The target is the flagellar brake protein YcgR from Thauera aminoaromatica. The site, bound here by a modelled nanobody, is a patch of strands and loops beside a helix.

Target sequence: MAELSTPSPASPAPLDGGRGDELEKFTLRGARQILQLLQDLITHRGLITAHTGGGHSFMTAVLKVDEERGRVVLDPSPDPQANRRALAAPRLTCVTQLDGIRIQFPLVGLGEGQDKGRPALFAPLPAEMLRLQRREFYRLQVPLAHELSCLLKAEDLARKPVEVSARVIDIGAGGVAVVVPTGAAEFVIGGTLPACRLALPDGEPIELDLEVRNLNRQTQRNGTEQLRVGLRFAALPRAADTRIQRYIFKTERALNAKARGGL

Starting nanobody: QVQLVESGGGMVQPGGSLRLSCAASGFTFSTYAMSWVRRAPGKGPEWVSYISPLGGSTSYADSVKGRFTISRDNAKNTLYLQMNSLKPEDTALYYCARDQDYWDSGRFDIWGQGTQVTVSS

All structures and binding changes here are computed predictions, not measurements. Residues are numbered sequentially along each chain, without an antibody scheme. Every swap is in the binder, and each mutant is compared with the parent, the best design so far.

What does S52A/S59D/Q100L do to the starting design? It ranks far worse and is dropped. In the parent's CDR2, S52 hydrogen-bonds to target D75 and S59 rests against target R118, while Q100 in CDR3 hydrogen-bonds to target R45. The mutant cannot be placed reliably on the target, so its contacts are unknown. Alanine lacks the hydroxyl that serine offers D75, a possible cause, but the swaps are not separated.

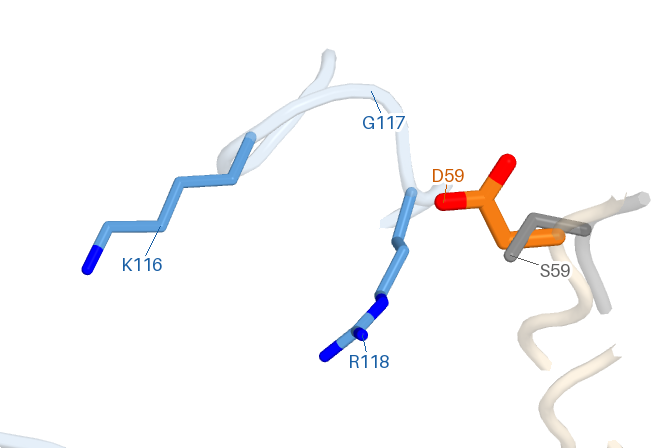
S59D beside target K116, G117 and R118, with the old side chain gray, the new one orange and the target blue. These views use one predicted model apiece and draw its polar contacts as dashes; the text goes by what most predictions agree on, which may be fewer bonds.

How does S35H/Q100L compare? It scores level with the parent, which stays. Binder H35 in CDR1 only grazes target R118, where serine had no lasting contact, and L100 bonds to target R45 through its backbone. Binder Y102 gains contact with target I42 and V62 while binder S59 leaves R118, so small gains and losses may cancel.

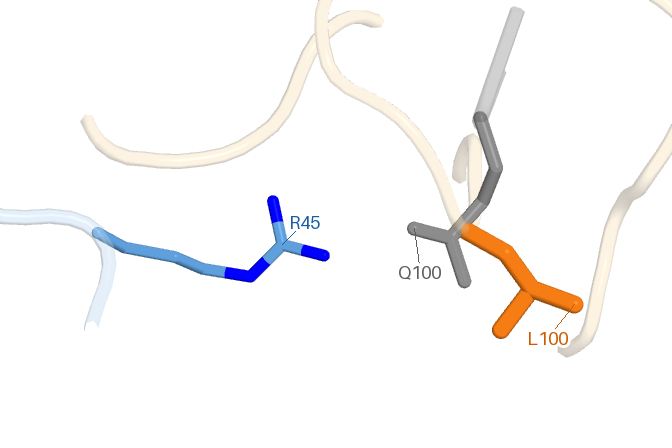
Q100L beside target R45.

What follows from T31M/Y50L/L54I? The mutant is predicted to bind more weakly and is set aside. In CDR1, M31 still lies against target R45 and L47 but lacks threonine's backbone hydrogen bond to R45. In CDR2, L50 hardly reaches target R118, which tyrosine pressed against, and I54 trades target L47 for M1 and D75. Aromatic rings pair well with arginine, so losing Y50 may matter, though any of the swaps could contribute.

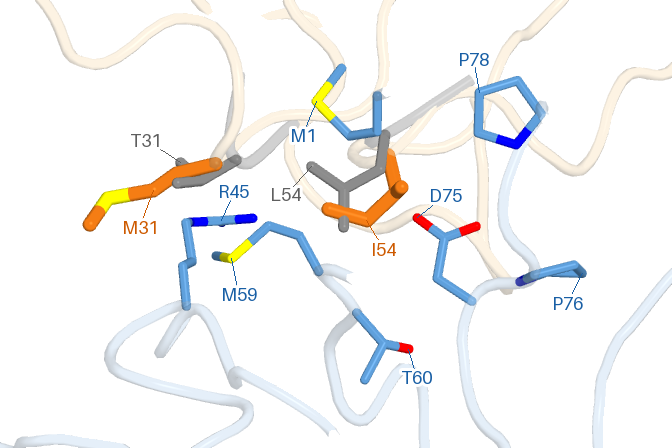
L54I and T31M among target residues including M1, R45, M59, T60 and D75.

Where does T28D/S59D/Q100L/Y102L rank? It ranks better and becomes the parent. Binder D59 adds a salt bridge to its packing against target R118, and L100 holds target R45 by a backbone hydrogen bond. The smaller L102 in CDR3 keeps target L63, gains I42 and gives up K64, D115 and R118, a sensible exchange for a nonpolar side chain. Binder D104 now pairs with target K64, although it also nears the like charge of target D115. Binder position 28 makes no lasting contact either way.

The salt bridges plausibly help, but no swap is isolated. Since S59D and Q100L are tolerated here, suspicion for the first mutant falls on S52A.

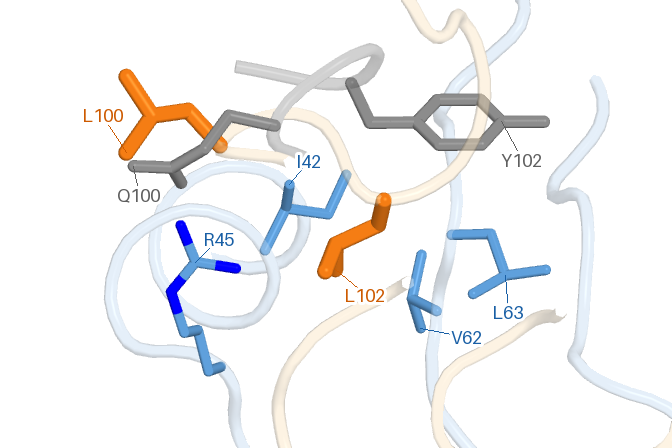
Y102L and Q100L near target I42, R45, V62 and L63, with the old binder laid onto the new pose.

What happens with D59Q alone? Predicted binding is essentially unchanged, so D59 stays. Glutamine replaces the salt bridge with hydrogen bonds to target R118 and the backbone of target K116, while touching G117 and R118. Despite some contacts shifting elsewhere, this suggests that a neutral polar group can serve about as well as a charge here.

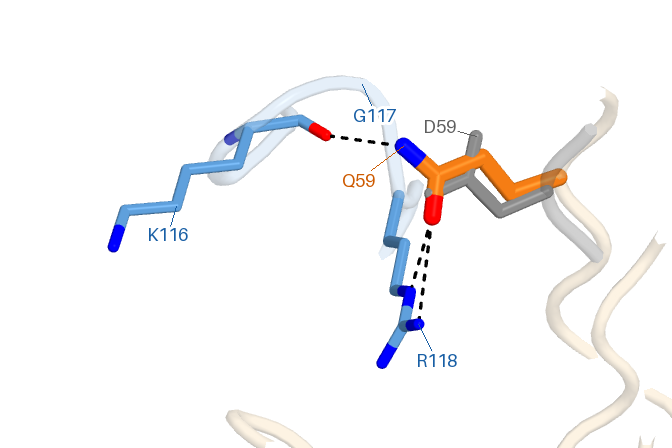
D59Q beside target K116, G117 and R118.

How does D28T/L100I fare? The calculation has no real preference, and the parent is kept. Binder position 28, in CDR1, remains out of steady contact. I100 makes the same backbone hydrogen bond to target R45 as leucine, an interaction that need not depend on how the side chain branches.

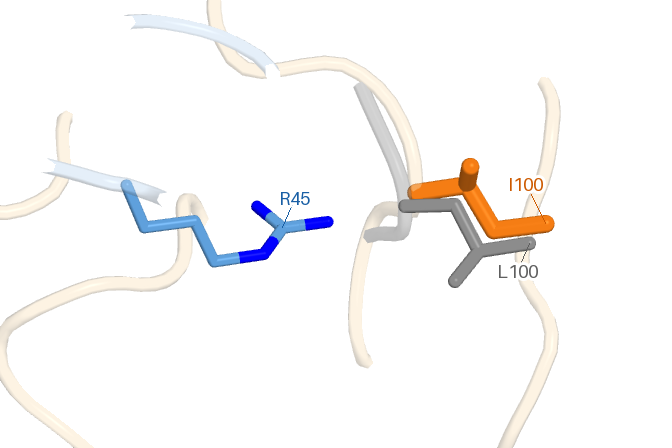
L100I beside target R45.

And D28T/A33Q? This mutant scores below the parent and is discarded. Neither CDR1 position has a lasting target contact before or after, so direct contacts do not explain the result. Elsewhere, binder G56 loses a backbone hydrogen bond to target D75, while binder T31 gains one to target R45. As D28T was just tolerated, the bulkier Q33 may be disturbing the neighboring loops.

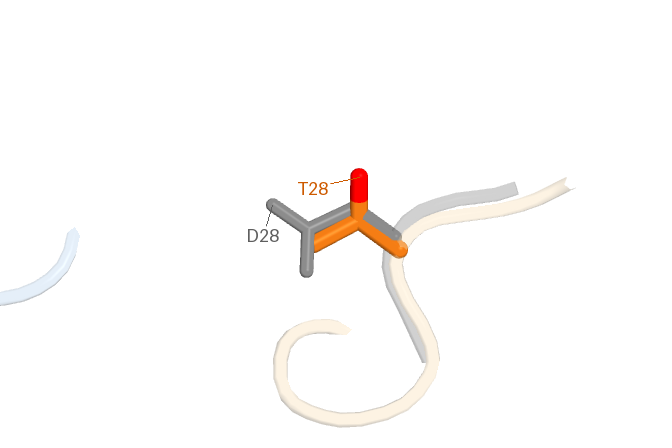
D28T, with no target residue near enough to draw.

What does L100I/S105T/R107K do in CDR3? It is predicted to bind more tightly, and all three swaps carry forward. Binder I100 retains the backbone bond to target R45, T105 hydrogen-bonds to target R118 as serine did, and position 107 stays out of steady contact. Binder D104 no longer sits close to target D115. Relief of that repulsion could explain the gain, perhaps as the beta-branched residues adjust the loop, but no single swap can be credited.

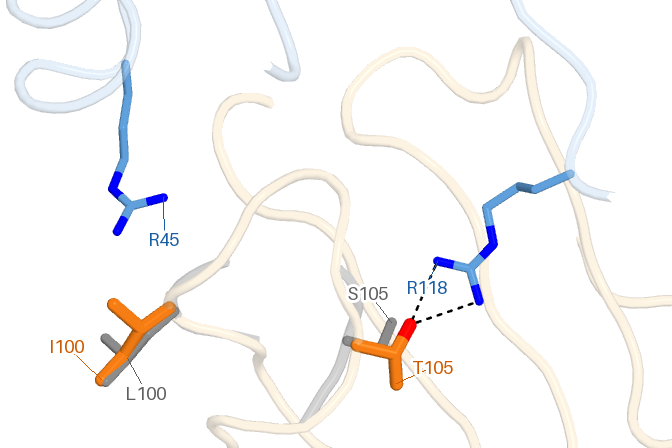
L100I and S105T with target R45 and R118.

What is the effect of W103L? It is disfavored by the calculation, so tryptophan remains. In CDR3, W103 spreads over target L63, K64, V73, D115, R118 and A120 and hydrogen-bonds to D115. Leucine keeps a backbone bond to R118 but loses K64, V73, A120 and the D115 bond, and binder D104 again approaches D115. This surface appears to suit the broad indole ring and its NH donor.

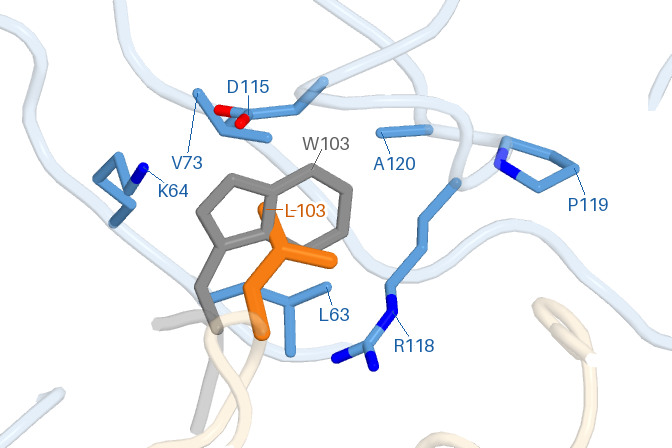
W103L among target residues including L63, K64, V73, D115, R118 and A120.

Where does D28T/T58K land? It ranks about even with the parent and is not adopted. Binder T58 in CDR2 only brushes target R118 and P119, lysine brushes just P119, and position 28 remains unengaged. The hydrogen bond from binder W103 to target D115 disappears at no clear cost, hinting that tryptophan's packing matters more than that bond.

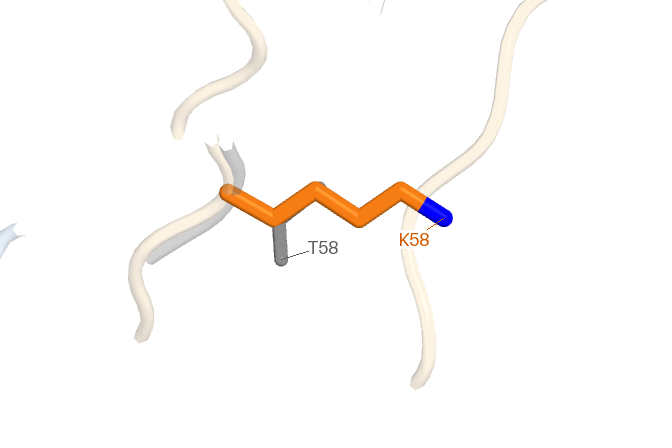
T58K, with no target residue close enough to show.

What about S30R, in CDR1? It scores slightly above the parent and replaces it. Serine scarcely reached target L47, whereas arginine lies against it. No new salt bridge appears, so the small gain probably comes from the long aliphatic part of the side chain meeting the leucine.

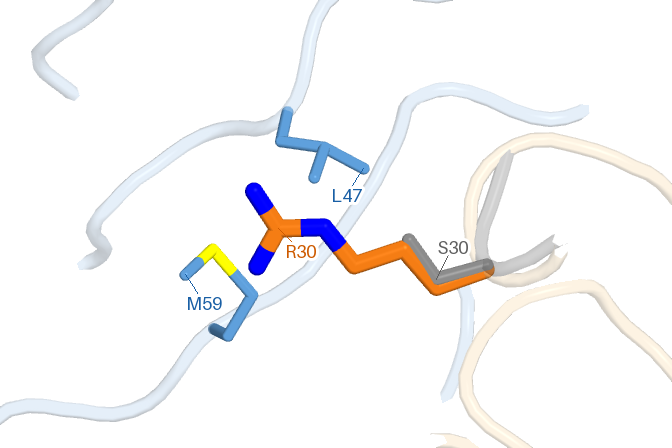
S30R near target L47 and M59.

How does D28T/T58K behave with R30 in place? Again there is no appreciable change in rank, and the parent stands. Binder K58 only skims target P119, and T28 has no steady partner. Binder L54 gains a contact with target D75, without evident benefit. Both swapped positions seem peripheral to the interface.

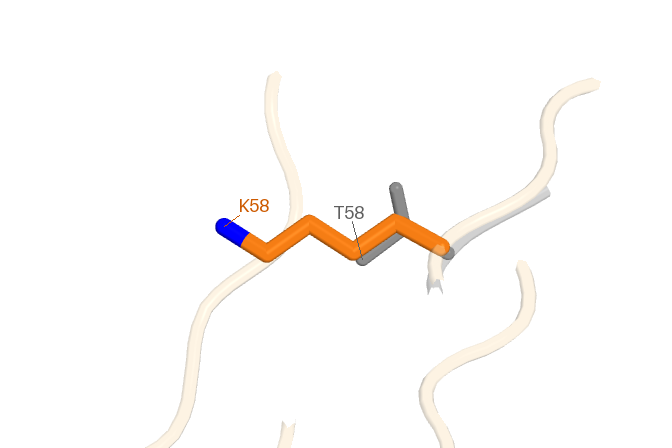
T58K in the R30 background, with no target residue near enough to draw.

What comes of T31Q/P53H? Predicted binding is far weaker, and neither swap is kept. Binder Q31 gains hydrogen bonds to target R45 but leaves L47. In CDR2, P53 sat against target L63, whereas histidine meets A61. Binder L102 also loses L63, and binder G56 loses its bond to target D75. Binder D104 gains a salt bridge with target K116 but nears D115 and stops packing against K64. The new polar contacts apparently cannot repay the lost nonpolar packing. Removing proline may also reshape CDR2, though the swaps are not tested apart.

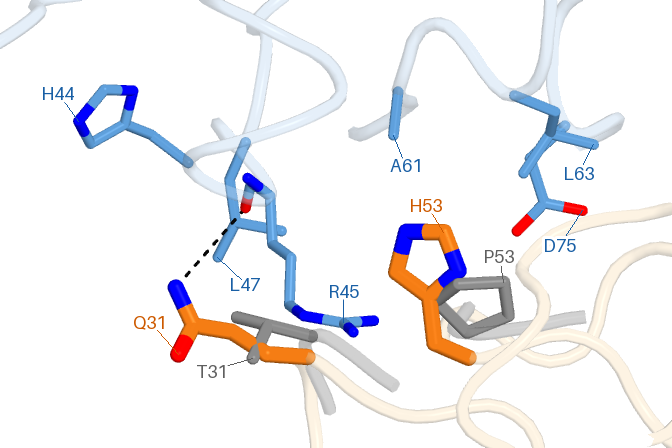
T31Q and P53H among target residues including R45, L47, A61, L63 and D75.

How does L54R compare? It ranks worse, and leucine stays. Binder L54 nestles against target L47, M59 and T60. Arginine keeps the backbone bond to target D75 and lies against that residue, but forms no salt bridge and abandons leucine's patch. The bond from binder G56 to D75 goes too. A compact nonpolar side chain seems to fit here better than a positive one, despite the nearby acid.

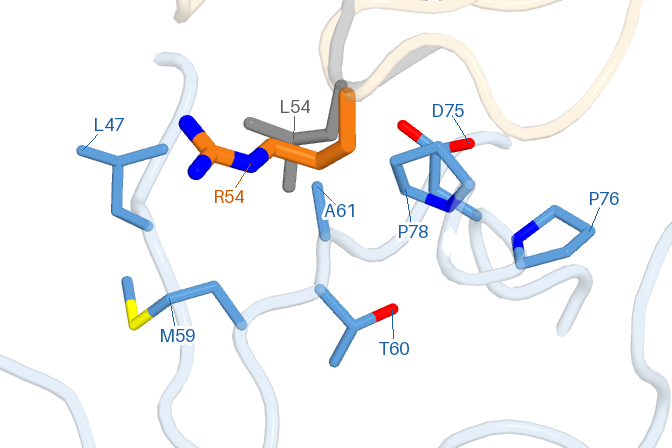
L54R among target residues including L47, M59, T60 and D75.

The best design overall is the parent established by S30R. It carries T28D/S30R/S59D/Q100I/Y102L/S105T/R107K, ranks far better than the start and has a confidently predicted interface.

Final sequence: QVQLVESGGGMVQPGGSLRLSCAASGFDFRTYAMSWVRRAPGKGPEWVSYISPLGGSTDYADSVKGRFTISRDNAKNTLYLQMNSLKPEDTALYYCARDIDLWDTGKFDIWGQGTQVTVSS

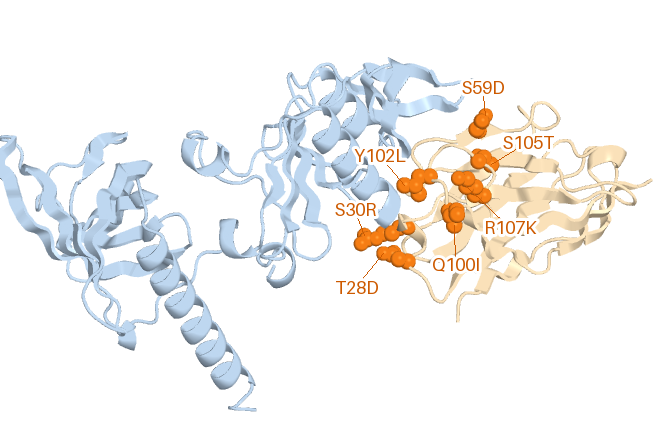
The whole final complex, with the target pale blue, the binder pale orange and side chains that differ from the start as orange spheres.

Against this target, the predictions favor nonpolar packing bordered by polar contacts. Binder P53, L102 and a large aromatic W103 gather on target L63, with L102 also reaching I42. Binder L54 covers target L47, M59 and T60, while T31 and the long R30 add packing on L47. Around these, target D75 takes hydrogen bonds from binder S52 and the CDR2 backbone, and target K64 pairs with an acid at binder 104. Target R118 is met by the binder's aromatic Y50, a hydroxyl at 105 and aspartate or glutamine at 59. Target R45 bonds to the backbone of binder 100, where leucine or isoleucine serves.

Binder positions 28 and 58 appear tolerant. The predictions disfavor shrinking W103 to leucine or putting arginine at 54. Less certainly, because these swaps come in combinations, they also argue against removing the S52 hydroxyl or Y50 ring, enlarging A33, and replacing T31 or P53.